# A minibinder against Mesorhizobium DnaA

Target, from the chromosomal replication initiator protein DnaA of Mesorhizobium sp.: MREPWFHILDVTEARGRSIADIASEVALECGVDLCVMRSPLMLDHIVAARDKALARIRQERPDLSSRYVADYFHRDSSTIRHSWRRNGIYRRAA

Starting binder, 92 residues: HRRLLVYMFVDGEELEYDVDESNAAKVLESLLRRMNRMGKKEESKKVIRKSILKIAEFFDKGKSLEEIPDIDISDKEAEELVKKFAKKYKNQ

Predicted complex (target, then binder):
């Protein structure tokens, strides 16, 4: 289950909404305050809303690195990459 | 202004590189050093060698990712690409 892989994205021409706009939209959809979504709280519905926002950010702004997104959410970049991995951004080893 | 986000999973480790013209040589050298440390972890080395080809051709030749073949290369070919890239771009 530990098969190596790579995924390379050309992000030269990437364009889209600000991270704040995307996060605000998802926060509204989920009924979660944006400041709570950006907080360290780990309640299940807050985590779910945050993961949804991270997935949408990845979809709309593939040019934003995991470090840039992590700074917005006050988290480690590994946390962001883990969320994206659950979202299918990294293929699981076969 | 050409820019890649490179993600990989090699030797049990997830890696992320944000690559442009200013750091591509440094990223390629880092990948080569990592490959050289892997001993007999051939599948991980293969992923690194394929990534080196993609990155080097993207920035040196101006190719799209689709134009660059998704093929393995030898360790020596990867080393030569990285050294050639460094020679060309260290003088800028």
């Amino acid at each position: 289950m530990r098969e190596p892989w790579f995924h390379i994205l050309d992000v030269t021409e990437a364009r889209g909404r600000s991270i704040a706009d995307i996060a605000s939209e998802v926060a509204l959809e989920c009924g979660v305050d944006l400041c709570v979504m950006r907080s360290p709280l780990m309640l299940d519905h807050i985590v779910a809303a945050r993961d949804k926002a991270l997935a949408r950010i990845r979809q709309e702004r593939p040019d934003l690195s995991s470090r840039y997104v992590a700074d917005y959410f006050h988290r480690d970049s590994s946390t962001i990459r883990h969320s994206w991995r659950r979202n299918g951004i990294y293929r699981r080893a076969a | 202004h050409r820019r890649l986000l490179v993600y990989m999973f090699v030797d049990g480790e997830e890696l992320e590189y944000d690559v442009d013209e200013s750091n591509a040589a440094k990223v390629l050298e880092s990948l080569l050093r990592r490959m050289n440390r892997m001993g007999k972890k051939e599948e991980s080395k293969k992923v690194i060698r394929k990534s080196i080809l993609k990155i080097a051709e993207f920035f040196d030749k101006g190719k799209s990712l689709e134009e660059i073949p998704d093929i393995d290369i030898s360790d020596k070919e990867a080393e030569e690409l990285v050294k050639k890239f460094a020679k060309k771009y260290k003088n800028q």

The binder's first strand pairs with the target strand running from Trp5 to Asp10, while its second helix covers target Pro4, Phe6 and Ile8. Alongside lies a polar patch that includes target Arg58, Ser65, Ser66 and Arg85, which the binder's first two strands reach.

All structures and binding effects described here are computed, not measured. Each round makes substitutions in the reference, the best design so far.

## The paired strand and the loop before it

Round 1 combines Arg3Lys, Leu5Val and Phe9Ile. Binder Arg3 contacts target Val11, Thr12 and Asp63; the Leu5 side chain touches Val11, Asp63 and Ser65; and Phe9 rests on Arg2 and Trp5. With these substitutions, predicted binding stays put. Several side-chain contacts disappear, but the backbone pairing survives, which may explain the tolerance.

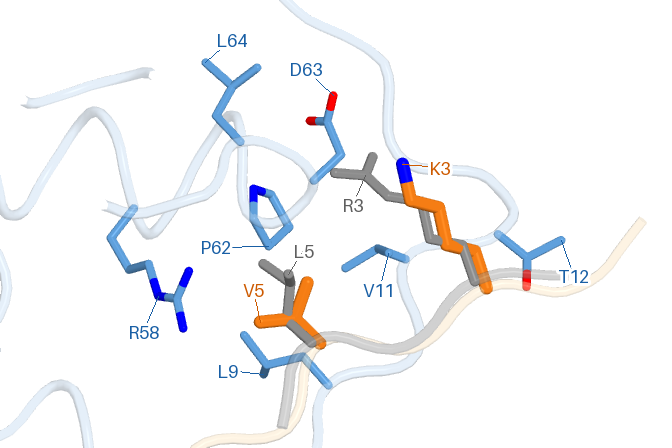
Leu5Val and Arg3Lys, with old side chains in gray, new ones in orange, and target residues including Leu9, Val11 and Asp63 in blue. Dashes in these pictures mark polar contacts in a single prediction; the description keeps to bonds found in a majority of the models.

Round 2 tests Arg3Lys alone, replacing the arginine that hydrogen-bonds to the backbone of target Asp63. In silico, affinity is on par with the reference. Lys3 loses that bond but pairs through its backbone with target Val11 and Thr12, so the Asp63 link looks dispensable.

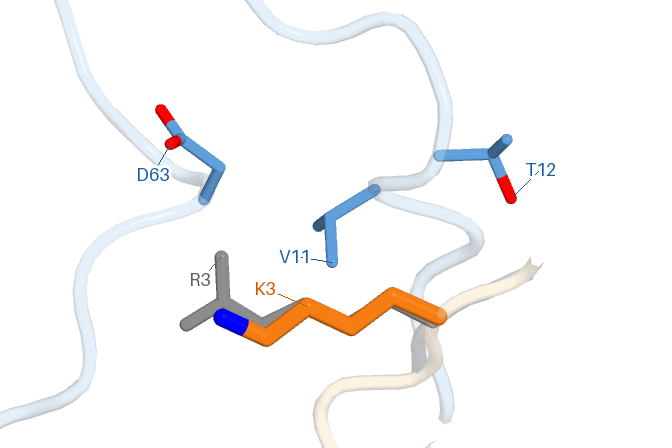
Arg3Lys beside target Val11, Thr12 and Asp63.

Round 3 makes Arg3Tyr, Val6Leu and Tyr7Ile. Binder Arg3 lies against target Val11, Val6 against Ile8, and Tyr7 against Trp5, His7, Arg58 and Tyr90. For predicted binding, the combination is detrimental. The binder can no longer be placed reliably on the target. Strand packing may be disturbed, but no single substitution can be blamed.

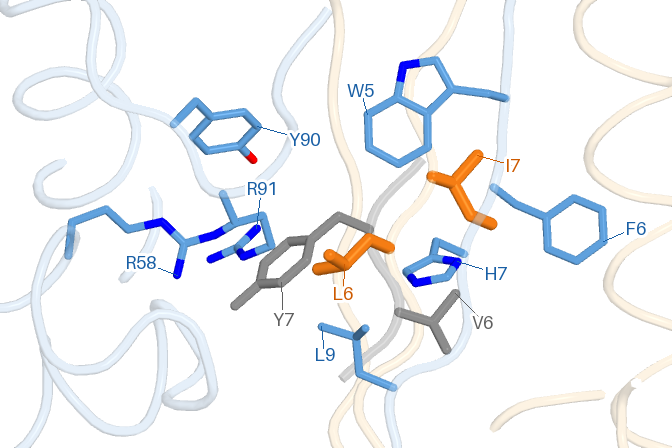
Tyr7Ile and Val6Leu with target Trp5, Phe6, His7, Arg58 and Tyr90.

## The helices and the target's N-terminal segment

Round 4 makes Val47Ile in the second helix, where valine covers target Pro4, Trp5 and Phe6. The variant is predicted to perform like the reference. Isoleucine touches the same residues, so its extra carbon apparently fits without adding much.

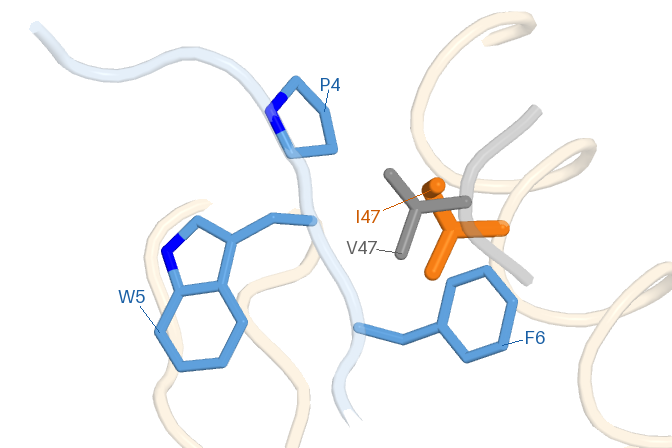
Val47Ile beside target Pro4, Trp5 and Phe6.

Round 5 makes Met35Ser in the first helix, at a position with no lasting target contact. Predicted affinity stays level. Serine also sits away from the interface, probably why the change matters little.

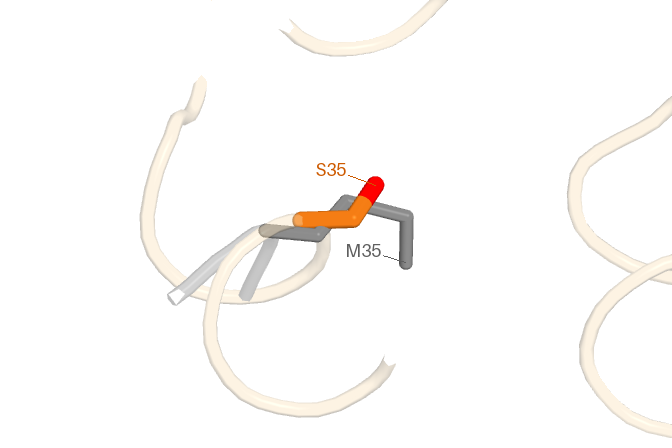
Met35Ser, with no target residue near enough to draw.

Round 6 combines Phe9Glu, Glu42Asn and Lys50Arg. Binder Phe9 touches target Arg2 and Trp5, Lys50 touches Phe6, and Glu42 has no steady partner. If you make all three, modelled binding holds steady. Glu9 forms a salt bridge with target Arg2 and an added hydrogen bond to Trp5, while Arg50 stays on Phe6.

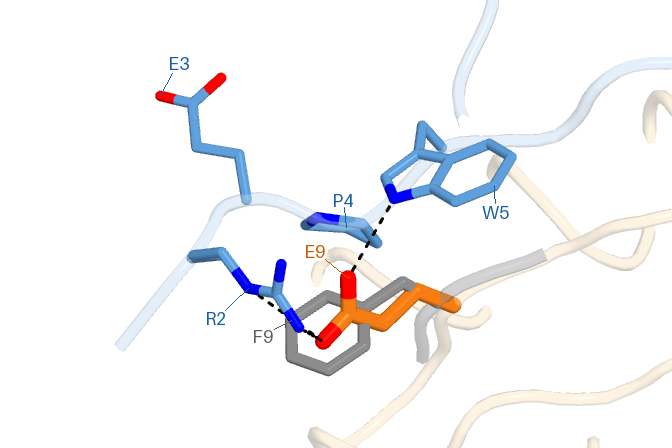
Phe9Glu with target Arg2, Glu3, Pro4 and Trp5.

Round 7 isolates Phe9Glu, removing the ring from target Arg2 and Trp5. Computed affinity matches the reference. The salt bridge and hydrogen bond appear again, perhaps only compensating for the lost aromatic packing.

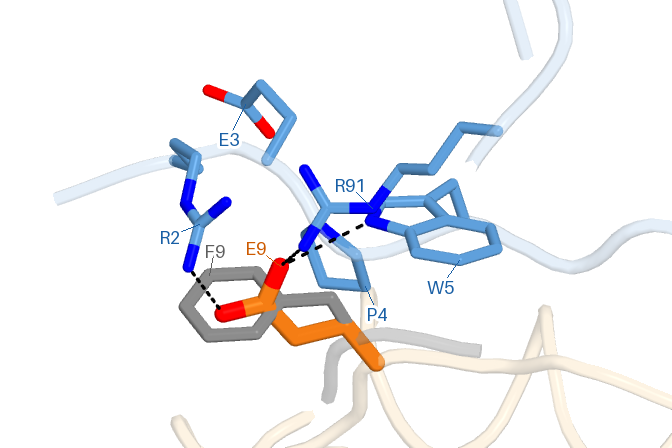
Phe9Glu near target Arg2, Trp5 and Arg91.

Round 8 makes Leu4Asn, Gly12Asp and Ser51Lys. Binder Leu4, in the first strand, sits against target Ile8 and Asp10; loop residue Gly12 grazes Arg2; and helical Ser51 grazes Phe6 and Ile8. The set is predicted to be detrimental to binding. No dependable bound arrangement emerges. Lost hydrophobic cover for Ile8 or crowding by lysine could be responsible, but the effects are not separated.

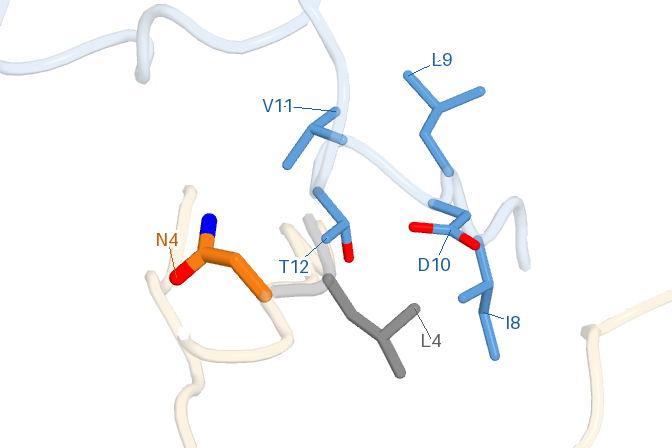
Leu4Asn, laid onto the earlier design's pose, with target Ile8 through Thr12.

## The strands facing the polar patch

Round 9 combines Glu16His, Lys50Pro and Leu65Val. Binder Glu16, in the second strand, hydrogen-bonds to target Ser66; Lys50 touches Phe6; and loop residue Leu65 covers Ile8 through Asp10. This binder performs like the reference in the prediction. His16 loses steady contact, Val65 only brushes the target, and Pro50 still meets Phe6. The contacts do not explain why these losses are tolerated.

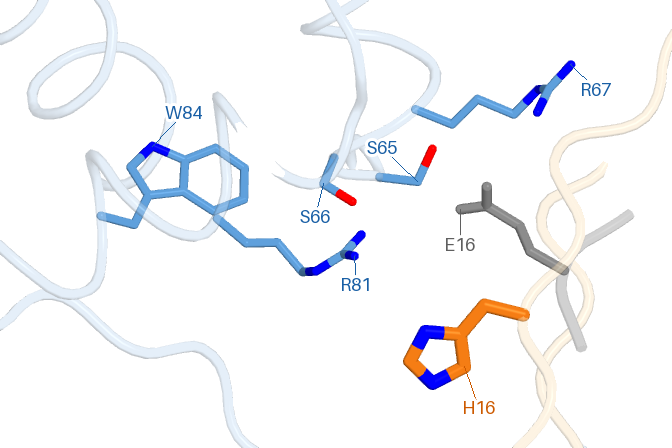
Glu16His with target Ser65, Ser66, Arg67 and Arg81.

Round 10 makes Tyr7Phe, removing the hydroxyl from a residue that hydrogen-bonds to target Arg58. Expected affinity stays level. The ring still lies on target Trp5 and Arg58 without that bond, suggesting the hydroxyl contributes little.

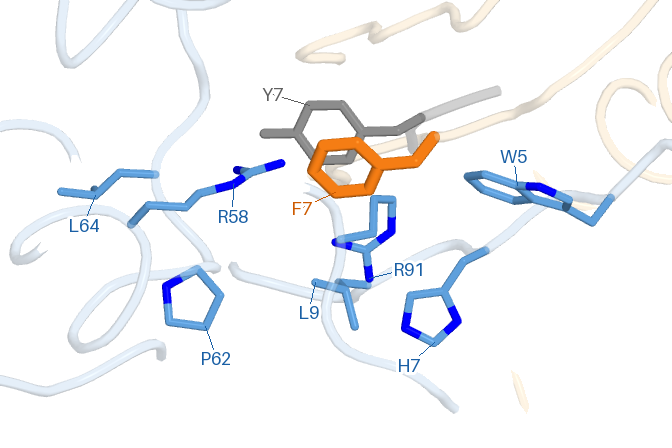
Tyr7Phe beside target Trp5, His7 and Arg58.

Round 11 makes Leu5Val, Phe9Tyr and Phe58Arg. Binder Leu5 touches target Val11, Asp63 and Ser65; Phe9 touches Arg2 and Trp5; and helical Phe58 touches Asp10. With these in place, predicted binding does not move. Val5 loses Asp63 and Ser65, Tyr9 adds target Glu3, and the new arginine pairs with Asp10. Gains and losses may cancel, or each may be small.

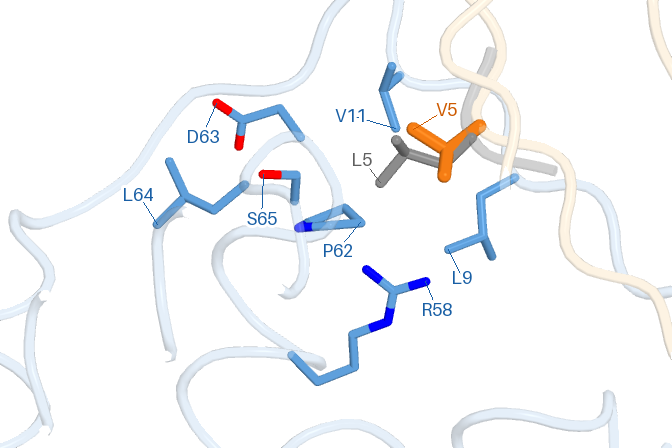
Leu5Val with target Leu9, Val11, Asp63 and Ser65.

Round 12 makes Asp18Glu in the second strand, where aspartate scarcely reaches target Ser65. In silico, affinity is comparable to the reference. The longer side chain hydrogen-bonds to Ser65, a contact that may offer little over bonding to water.

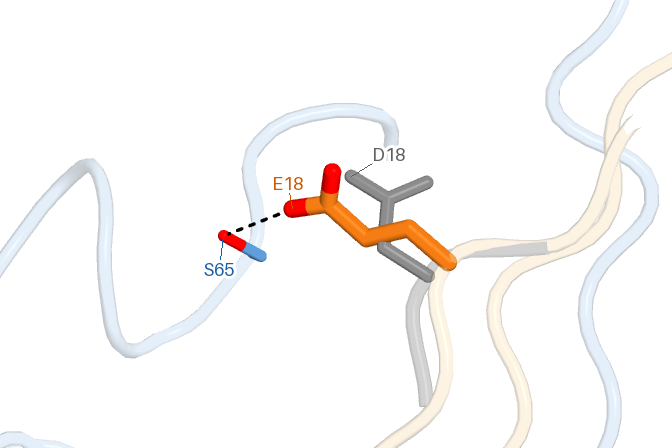
Asp18Glu beside target Ser65.

Round 13 makes Glu16Asp, shortening the side chain bonded to target Ser66. For predicted binding, this is neutral, and the starting design remains the reference. Asp16 exchanges Ser66 for a salt bridge with target Arg81, apparently an even trade.

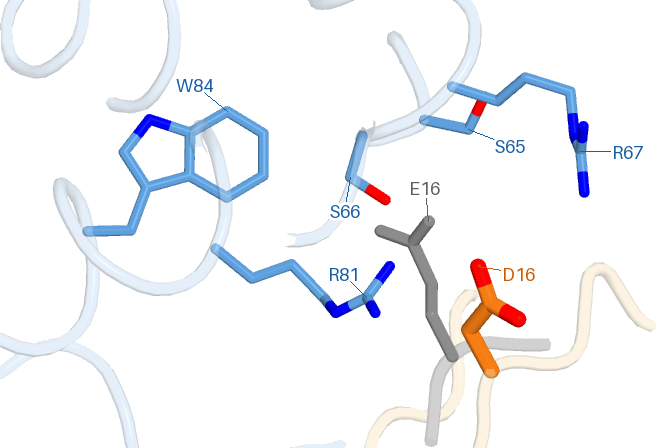
Glu16Asp with target Ser66, Arg67 and Arg81.

Round 14 combines Tyr7Glu, Glu21Asp and Ile71Glu. Binder Tyr7 lies among target Trp5, His7, Arg58 and Tyr90, while the other two occupy loops without steady target contacts. The variant is predicted to outperform the reference by a wide margin, and all three substitutions are carried forward. Glu7 keeps the backbone pairing and the Trp5 contact, and forms a salt bridge with target Arg58. Charge pairing is the likely benefit, since Asp21 and Glu71 remain off the interface, though this round alone cannot establish it.

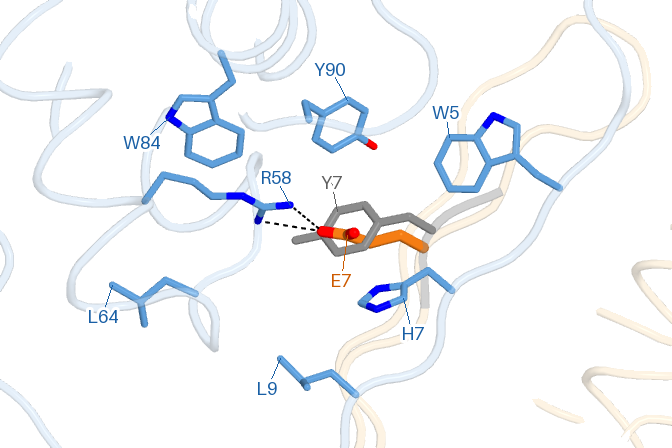
Tyr7Glu with target Trp5, His7, Arg58 and Tyr90.

Round 15 makes Glu7Tyr, removing the acid paired with target Arg58 while keeping binder Asp21 and Glu71. Predicted affinity falls sharply, so Glu7 stays. Tyrosine regains its broader packing, but offers Arg58 only a hydrogen bond. This isolates position 7 and suggests that a negative charge suits this site much better than a ring.

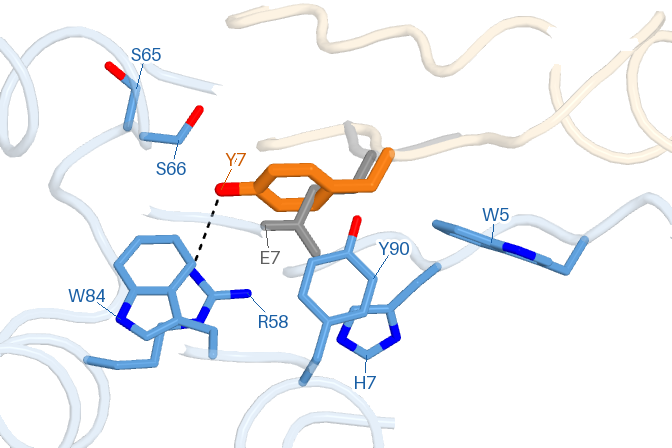
Glu7Tyr with target Trp5, His7, Arg58 and Tyr90.

## The N-terminal loop and the second strand

Round 16 tries Arg3Lys in the current reference, where arginine contacts target Val11 and Thr12. If you make it in this binder, predicted binding goes up, and the variant becomes the reference. Lys3 keeps the same contacts, while binder Asp18 gains a hydrogen bond to target Ser65. The contacts do not clearly explain the difference from round 2; the effect seems to depend on the surrounding sequence.

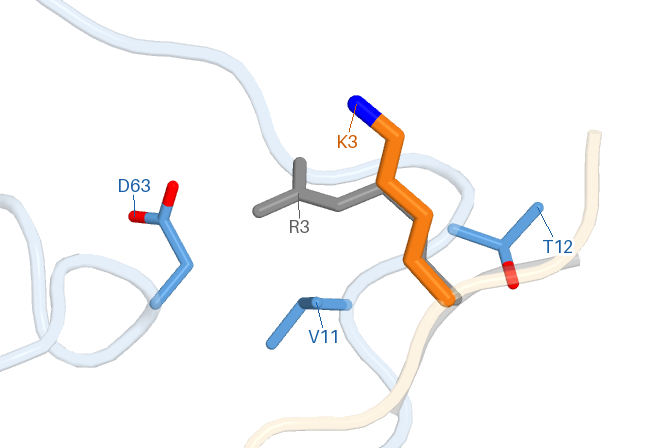
Arg3Lys with target Val11, Thr12 and Asp63.

Round 17 makes Glu14Lys, Glu16Val and Asp70Glu. Binder Glu14 forms salt bridges with target Arg2, Arg81 and Arg85; Glu16 hydrogen-bonds to Ser66 and the Arg67 backbone; and loop residue Asp70 brushes Phe6. In silico, affinity declines steeply, and the reference is kept. Lys14 lies near the like charge of target Arg38, Val16 has no steady contact, and Glu70 rests on Phe6. Binder Glu7 also loses its bridge to target Arg58. Lost charge complementarity is a plausible cause, though no substitution is tested alone.

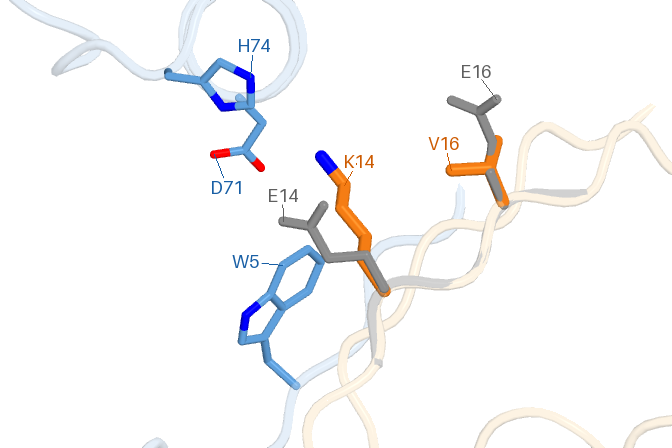
Glu14Lys and Glu16Val, with the old binder laid onto the new pose, near target Trp5, Asp71 and His74.

## The whole interface

The best design comes from round 16 and carries Arg3Lys, Tyr7Glu, Glu21Asp and Ile71Glu. It is predicted to bind far better than the start, with a confidently modelled interface.

Final sequence: HRKLLVEMFVDGEELEYDVDDSNAAKVLESLLRRMNRMGKKEESKKVIRKSILKIAEFFDKGKSLEEIPDEDISDKEAEELVKKFAKKYKNQ

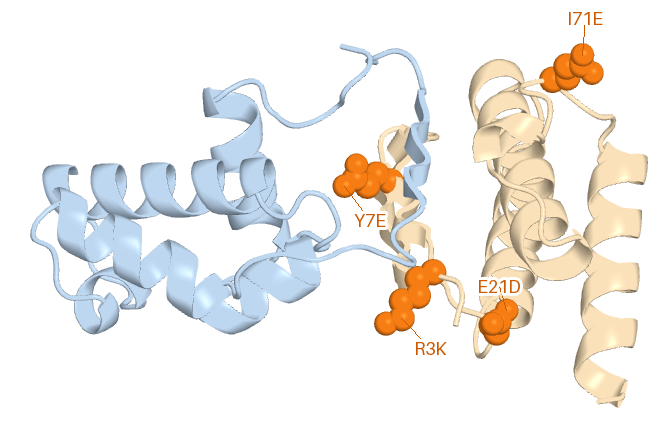
The final complex, with the target in pale blue, the binder in pale orange, and side chains that differ from the start as orange spheres.

The predictions favor a binder that pairs its backbone with the target at positions 3, 5, 7 and 9 and presents acids to the nearby arginines. The clearest preference is glutamate at 7, facing target Arg58. Binder Glu14, Glu16 and Asp18 extend this polar surface toward target Arg2, Arg81, Arg85 and Ser65 through Arg67, although position 16 accepts histidine or aspartate in the starting background. Lysine at 3 is favored in the later background.

Hydrophobic binder residues Leu4, Val6, Met8, Val47 and Leu65 cover the target around Phe6 and Ile8, and positions 5, 9 and 50 tolerate varied side chains. Aromatic residues at 7 forgo the predicted gain. On the weaker evidence of combined substitutions, the predictions also caution against a polar residue at 4, reshaping 6 and 7 together, and stripping the acids from 14 and 16.